Client: An arginine sits on a helix of this target, a VOC family protein from Actinomycetes, between a glutamate and a patch of hydrophobic side chains. A 63-residue minibinder covers that site.

The target sequence is: MSVAPLRRQVLVACDPDVAYRFFMDEIGSWWPIASLGCFGEGSTVAFDGERIVETAPDGRTALWGTVVEARPPREIAFTWHPGRGPEEATRVALSFVGAGEGATLVTLVHTGWEVRPDPAAARGEYAGGWVTVLGRYADAPAVAGDAPGERWFVLEHTAGPAAPPEGVFASPDFPKHLAFLRELESRGQLVAGGPLPDDPGSGMTIARAADAVAAAELVRAAQRDDGAVAAGLLEVRVRPWRVVLSSV

The starting binder is: MRRRLSDEELERLLEEKRRKYARDPEKARRAEEMIDYARRFAKKYGPISLSELAFIEYMFQSR

Predicted complex (target, then binder):
């Protein structure tokens, strides 16, 4: 019955407080309202207090959701029901975590699909939509840029919704994951990787990026260019890792 | 970049793996699958490393 959470991540080249404020205060400047809004072209969206409100040129309004938890600049969560009433609300949570100097890993987790008539179909629609939305956010000049300095990431992999009952290794898509790891190695980004024997179907990869631009690309590639993740065979969770001790 | 195995090195190592698992019929069967997989992977993506071969071995022999 339950449908798994949807996770989407982007890395932006600014500190968490800048990333948080830009997300909240300037949502109308980066949201692709013409294609992903209730009223379409010409409407605007903003946080109005705790409410996320789209306003049409003729003055009609649509409530997209309401903030239910906020811990600036680190976290915000809100109900989510554009085009629907609050009784059909799902939940969106964002976190803003530093990922080395001058960079923030922004993680969106969308849950609560069971309230929708077809929960799997609803999740499927948002799987692409959030890529578009967060891409626009991350490309905005206010949060784009670079910052020097190596930074490390943990890529956690688990079986995804397309995993066969026999396990992820049985899928013809699994070699695409090996090819992705080879690509990380060719870029000098692969530190270590492999399956976790105590959790079948899971794996961990330790990666590093030379600067914030490379880190943003690594985060994108882990979700988009890993063919096993793109196919839904694996899911990935990217975590920043502040390495203070290393013998390698 | 990890060193990639020549075709001769790969085939020698695959024969060693076949021998490693020969005493257990189920593991021997999975070793033949592993060998076929490694060959197909190398054909599609280019020569593999020892680390990649070890990962492929794990894929077929872990239970």
């Amino acid at each position: 019955m339950s449908v798994a959470p949807l996770r989407r991540q982007v890395l932006v080249a600014c500190d968490p407080d800048v990333a948080y404020r830009f997300f909240m205060d300037e949502i109308g400047s980066w949201w692709p309202i013409a294609s992903l809004g209730c009223f379409g072209e010409g409407s605007t969206v903003a946080f109005d207090g705790e409410r996320i409100v789209e306003t049409a040129p003729d003055g009609r309004t649509a409530l997209w959701g309401t903030v239910v938890e906020a811990r600036p600049p680190r976290e915000i969560a809100f109900t989510w029901h554009p085009g629907r009433g609050p009784e059909e609300a799902t939940r969106v949570a964002l976190s803003f975590v530093g990922a080395g100097e001058g960079a923030t890993l922004v993680t969106l987790v969308h849950t609560g699909w069971e309230v929708r008539p077809d929960p799997a179909a609803a999740r499927g629609e948002y799987a692409g939509g959030w890529v578009t939305v967060l891409g626009r956010y991350a490309d905005a000049p206010a949060v784009a840029g670079d910052a020097p300095g190596e930074r490390w990431f943990v890529l956690e992999h688990t079986a995804g919704p397309a995993a066969p009952p026999e396990g992820v290794f049985a899928s013809p898509d699994f070699p695409k994951h090996l090819a992705f790891l080879r690509e990380l190695e060719s870029r000098g980004q692969l530190v270590a990787g492999g399956p976790l024997p105590d959790d079948p179907g899971s794996g961990m990869t330790i990666a590093r990026a030379a600067d914030a631009v490379a880190a943003a690309e690594l985060v994108r590639a882990a979700q988009r260019d890993d063919g096993a993740v793109a196919a839904g065979l694996l899911e990935v969770r990217v975590r920043p890792w502040r390495v203070v001790l290393s013998s390698v | 970049m990890r060193r990639r195995l020549s075709d001769e090195e790969l085939e020698r190592l695959l024969e060693e793996k076949r021998r490693k698992y020969a005493r257990d019929p189920e593991k021997a069967r999975r070793a033949e699958e592993m060998i076929d997989y490694a060959r197909r992977f190398a054909k599609k993506y280019g020569p593999i490393s020892l680390s990649e071969l070890a990962f492929i071995e794990y894929m077929f022999q872990s239970r």

Consultant: That is the target's Arg182, flanked by Glu185 and a patch including Phe169, Phe174, Pro175, Leu178 and Pro195. Every residue numbered above 63 here is the target's. All structures and binding effects are computed predictions, not experimental findings. Each mutant is compared with the baseline, the best design so far.

Client: Is the binder's Arg2→Ser predicted to strengthen or weaken binding?

Consultant: Predicted to strengthen it, so Ser2 enters the baseline. This loop residue keeps its backbone hydrogen bond to the target's Glu185 and trades a salt bridge and packing for another hydrogen bond. A small polar group may suit this spot better than a long, flexible cation.

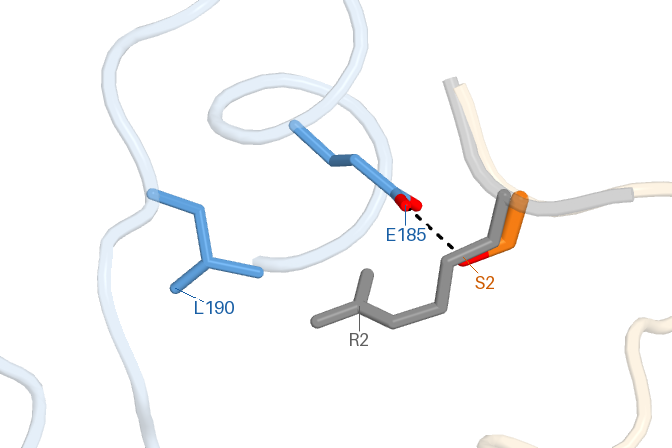
Arg2→Ser near Glu185 and Leu190, with the old side chain gray, the new one orange and target residues blue. These views use one predicted model apiece and draw its polar contacts as dashes; the discussion ignores those that don't recur across predictions.

Client: Would you expect Ser2→Thr, Phe41→Ile, Tyr45→Met and Ile48→Leu together to loosen or tighten the hold?

Consultant: It loosens in the model, so the baseline stays. In the second helix, Met45 adds packing against the target's Leu178 and Arg182, but Ile41 no longer reaches Leu178. Thr2 loses the backbone bond to Glu185, while Tyr37 leaves Pro175 and Tyr58 leaves Phe169. No single mutation can be blamed.

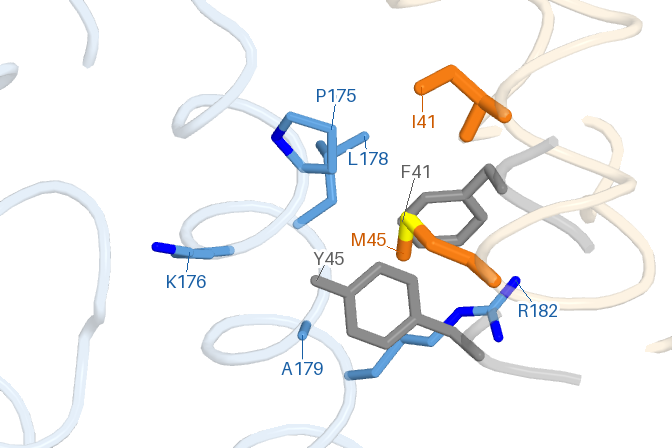
Tyr45→Met and Phe41→Ile beside the target's Pro175, Leu178, Ala179 and Arg182.

Client: Describe the predicted binding consequence of Glu52→Tyr.

Consultant: Decline. Glu52, in the third helix, forms a salt bridge with the target's Arg182. Tyrosine instead lies against that arginine and hydrogen-bonds to its backbone, while the binder's Arg4 loses its packing there. The bulky ring apparently does not repay those losses, and it is not kept.

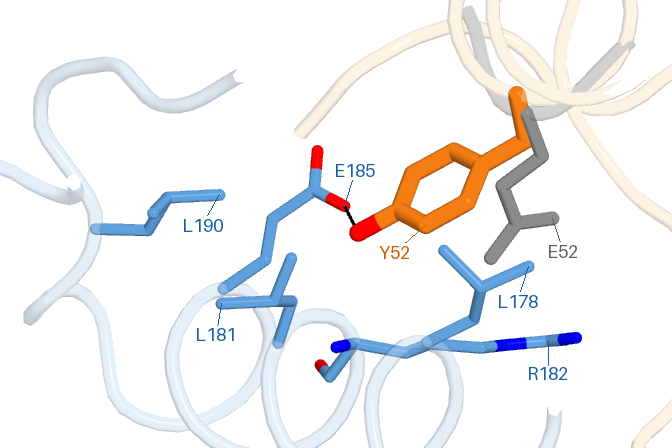
Glu52→Tyr among the target's Leu178, Leu181, Arg182 and Glu185.

Client: Is binding lower or higher after Tyr58→Leu?

Consultant: Lower, by prediction, so the baseline keeps tyrosine. Its ring spans the target's Phe169 and Pro195 from the third helix, whereas leucine reaches only Pro195. Covering less hydrophobic surface is the likely cost.

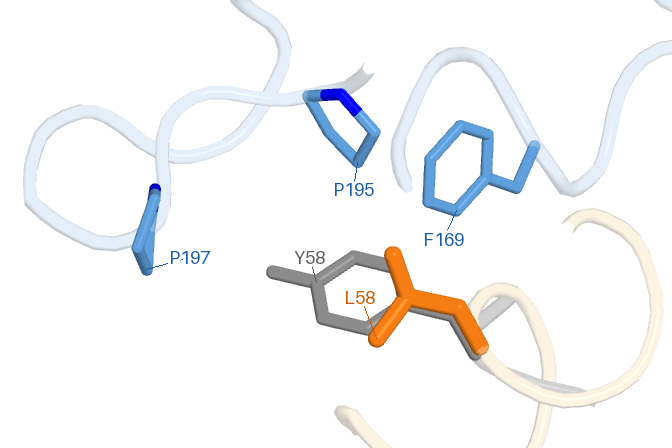
Tyr58→Leu near the target's Phe169, Pro195 and Pro197.

Client: Where does the Ile56→Met mutant stand relative to the baseline?

Consultant: Level in predicted binding, and it is not carried forward. Either side chain only grazes the target's Leu178 from the third helix. The binder's Phe41 and Gly46 pick up contacts with Arg182, to no evident benefit.

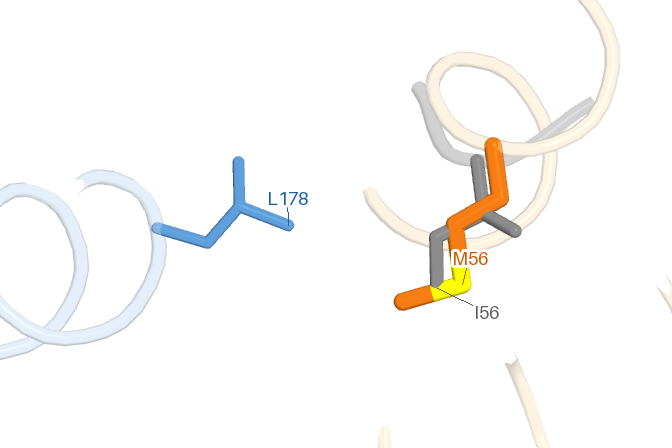
Ile56→Met beside the target's Leu178.

Client: Is Ile48→Leu alone predicted to strengthen or weaken binding?

Consultant: Neither; predicted binding stays about the same, and Ile48 remains. Both isomers merely brush the target's Arg182 from a loop, so there is probably little for a change of branching to affect.

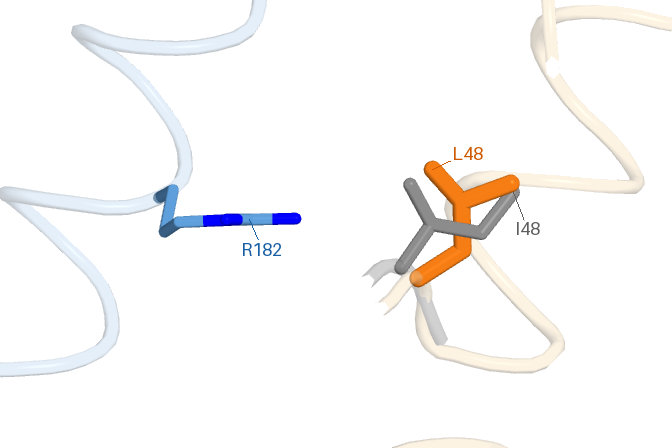
Ile48→Leu beside the target's Arg182.

Client: Would you expect Ser2→Thr, Phe41→Tyr, Glu52→Val and Phe55→Trp to loosen or tighten the hold?

Consultant: The predicted hold loosens greatly, and the mutant is dropped. It has no reliable modelled placement, so its contacts cannot be read. In the baseline, Phe55 nestles among the target's Phe169, Phe174, Leu178 and Pro195. Tryptophan might be too large there, but Glu52's charge also disappears, and the four effects cannot be separated.

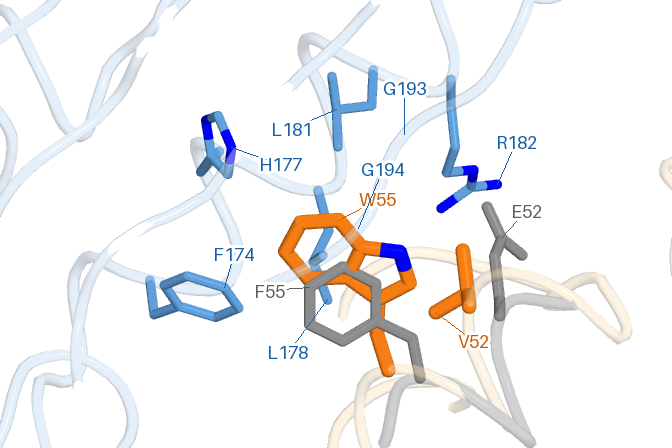
Phe55→Trp and Glu52→Val with the target's Phe174, Leu178, Leu181 and Arg182.

Client: Sum up the predicted consequence of Glu52→Ile.

Consultant: Improvement, and a large one; Ile52 joins the baseline. The salt bridge gives way to packing against the target's Leu181 and Arg182. Elsewhere, Arg4 gains a salt bridge to Glu183 and a hydrogen bond to Ser186, and Phe41 reaches Ala179, though Ser2 loses its backbone bond to Glu185.

Arginine has a hydrocarbon stem beneath its charged tip, which can form a greasy surface with a neighboring leucine. Compact isoleucine plausibly fits that surface better than charged glutamate or bulky tyrosine.

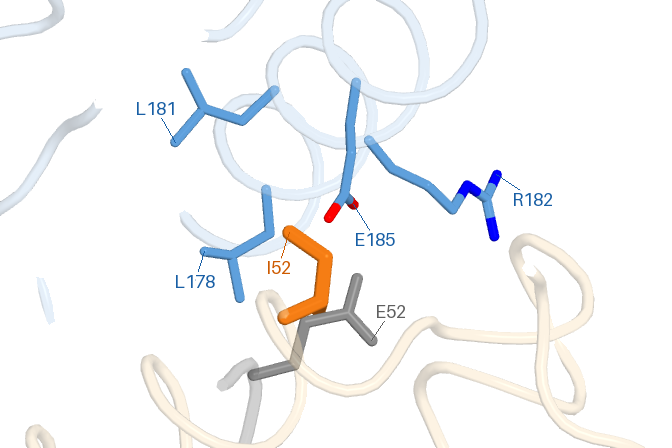
Glu52→Ile among the target's Leu178, Leu181, Arg182 and Glu185.

Client: Is binding lower or higher after Arg4→Glu, Arg40→Glu, Ser51→Asn and Tyr58→Leu?

Consultant: Higher in the prediction, and all four carry forward. Loop residue 4 gives up its bonds to the target's Glu183 and Ser186, but replaces a like-charge encounter with Arg182 by a salt bridge. Asn51 keeps serine's hydrogen bond to Glu185 and adds packing, while residue 40 makes no lasting target contact in either form.

Leu58 again loses Phe169, and the binder's Phe41, Tyr45 and Gly46 lose contacts with Arg182. Since Tyr58→Leu was unfavorable alone, the others may be compensating, though none can be credited individually.

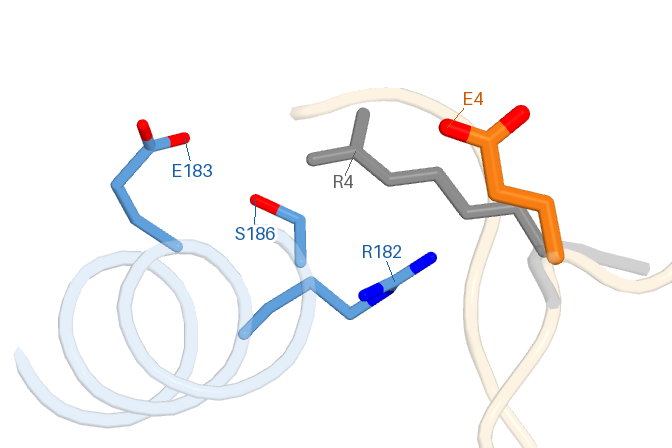
Arg4→Glu near the target's Arg182, Glu183 and Ser186.

Client: Where does Glu4→Val stand relative to the baseline?

Consultant: Level with it in computed binding, so Glu4 stays. Valine forfeits the salt bridge and hardly meets the target's Arg182, while Leu58 gains contact with Phe169. That suggests the bridge is dispensable. Removing arginine may have mattered more than adding glutamate.

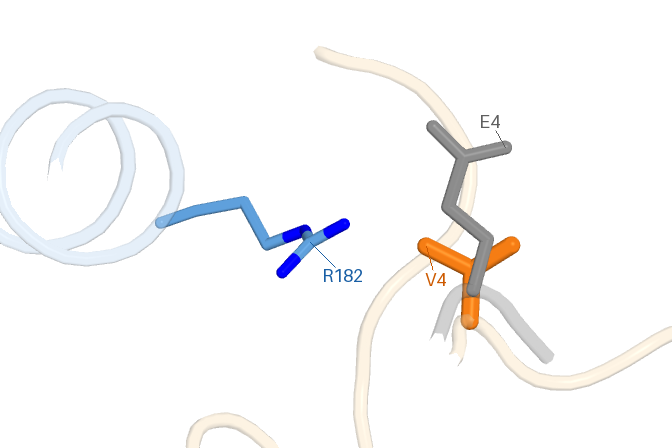
Glu4→Val beside the target's Arg182.

Client: Is Ile52→Pro predicted to strengthen or weaken binding?

Consultant: Predicted to weaken it severely, so Ile52 stays. Isoleucine rests against the target's Arg182, whereas the mutant has no trustworthy bound arrangement. Proline lacks the backbone amide hydrogen and restricts the chain, so it may distort the third helix as well as remove that packing.

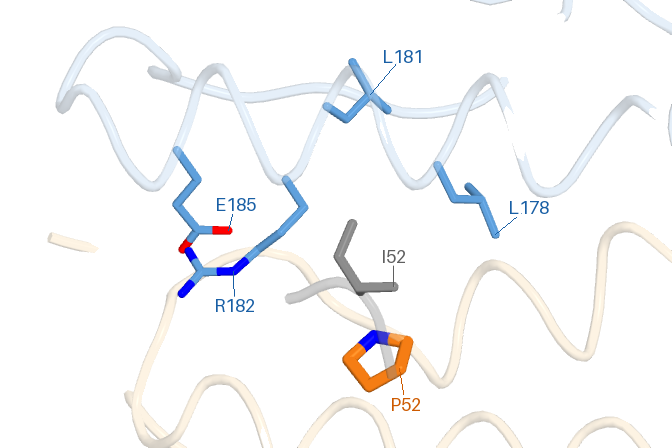
Ile52→Pro with the target's Leu178, Leu181, Arg182 and Glu185.

Client: Would you expect Met59→Ile to loosen or tighten the hold?

Consultant: The predicted hold is essentially unchanged, and Met59 remains. Both side chains meet the target's Phe169 and Phe174 from the third helix, so either hydrophobic shape seems to serve. Leu58 gains Phe169, while Ser2 loses its hydrogen bond to Glu185.

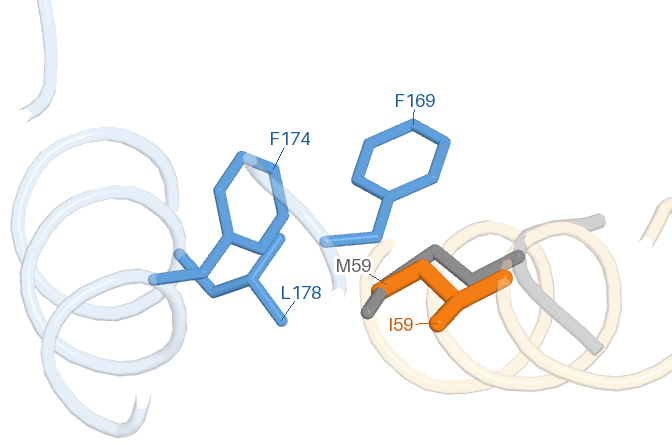
Met59→Ile near the target's Phe169, Phe174 and Leu178.

Client: Give a verdict on the predicted effect of Tyr37→Glu, Ile48→Met, Leu58→Ile and Met59→Ala.

Consultant: Decline. Ile58 largely slips off the target's Pro195, Tyr45 leaves Pro175, and Ser2 and Asn51 each lose an interaction with Glu185. Glu37 and Ala59 keep their partners but offer less hydrophobic surface, and Met48 stays marginal. New contacts from Ser2, Ser62 and Arg63 apparently fall short of compensating. Thinner packing is a plausible shared cause, and the baseline stands.

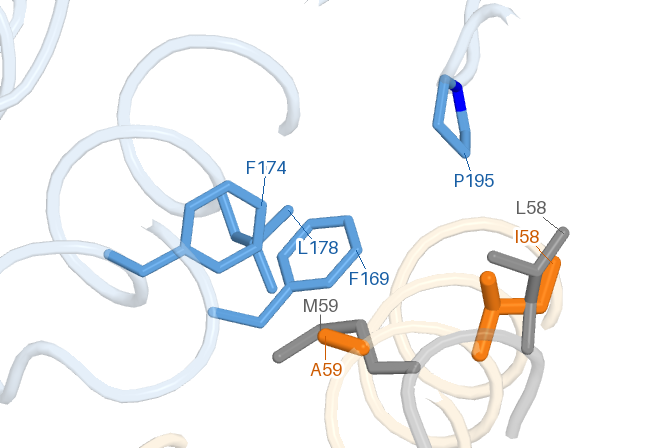
Met59→Ala and Leu58→Ile near the target's Phe169, Phe174 and Pro195.

Client: Is binding lower or higher after Ser2→Pro, Tyr37→Phe, Phe41→Trp and Met59→Pro?

Consultant: Far lower, as modelled, and none is kept. Trp41 adds a hydrogen bond to the backbone of the target's Pro175 and packing against Arg182, and Phe37 still meets Pro175. But Pro2 loses the hydrogen bond to Glu185, Pro59 loses Phe174, and Phe55 loses Pro195. Proline within the third helix is a reasonable suspect, though it is not isolated here.

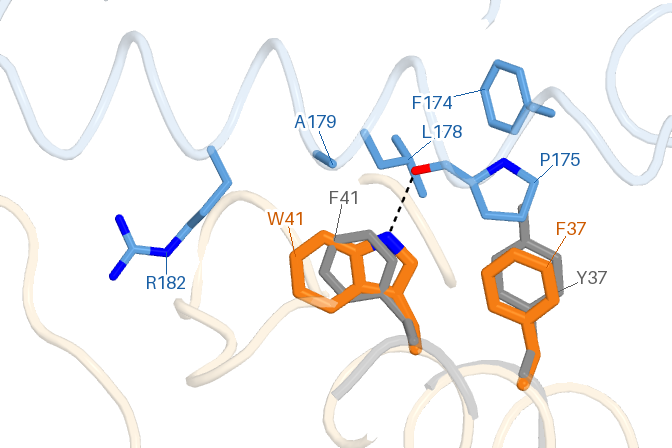
Phe41→Trp and Tyr37→Phe near the target's Pro175, Leu178, Ala179 and Arg182.

Client: Where does the mutant with Phe41→Arg, Tyr45→Ser, Ile56→Leu and Leu58→Ala stand?

Consultant: Far behind the baseline in predicted binding, so it is set aside. Its position on the target is too uncertain to describe. The baseline's Phe41 and Tyr45 cover the target's Pro175 and Ala179, Ile56 meets Leu178, and Leu58 meets Pro195. Charged, polar or tiny replacements probably strip away much of that hydrophobic face.

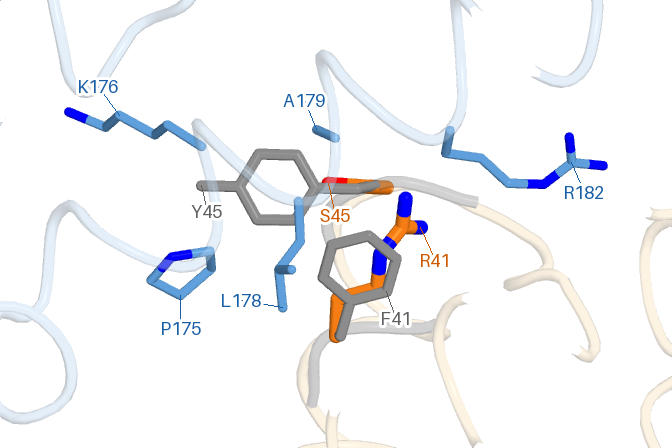
Phe41→Arg and Tyr45→Ser laid onto the baseline's pose, near the target's Pro175, Leu178, Ala179 and Arg182.

Client: Which design is best overall?

Consultant: The one carrying Arg2→Ser, Arg4→Glu, Arg40→Glu, Ser51→Asn, Glu52→Ile and Tyr58→Leu. It is predicted to bind far better than the start, with a confidently modelled interface.

Its sequence is: MSRELSDEELERLLEEKRRKYARDPEKARRAEEMIDYAREFAKKYGPISLNILAFIELMFQSR

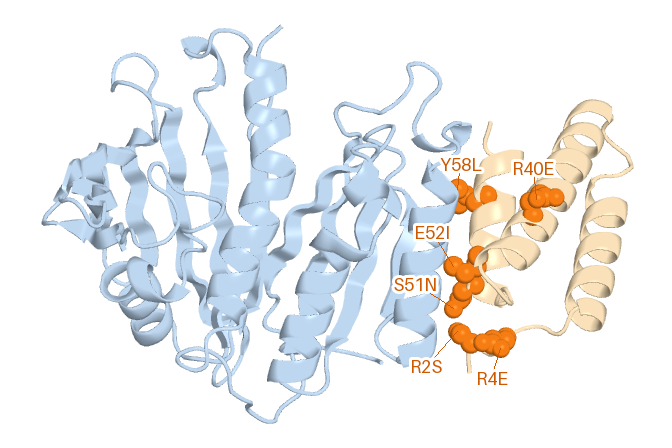
The final complex, with the target pale blue, the binder pale orange and side chains that differ from the start as orange spheres.

Client: What does this target want from a binder?

Consultant: The predictions favor a hydrophobic face with a polar rim. The binder's Phe55 sits among the target's Phe169, Phe174, Leu178, Leu181 and Pro195, supported by Ile56, Leu58 and methionine or isoleucine at 59. At 58, tyrosine does better than leucine in the only direct comparison. Aromatic residues at 37, 41 and 45 cover the surface around Pro175.

The clearest single gain is isoleucine at 52, against the target's Arg182. At the rim, the favored design meets Glu185 with neutral polar residues at 2, 49 and 51, and position 4 accepts glutamate or valine.

The predictions argue against tyrosine at 52 and proline in the third helix. Less certainly, because those mutations come in groups, they also discourage enlarging Phe55 or making the hydrophobic face smaller or more polar.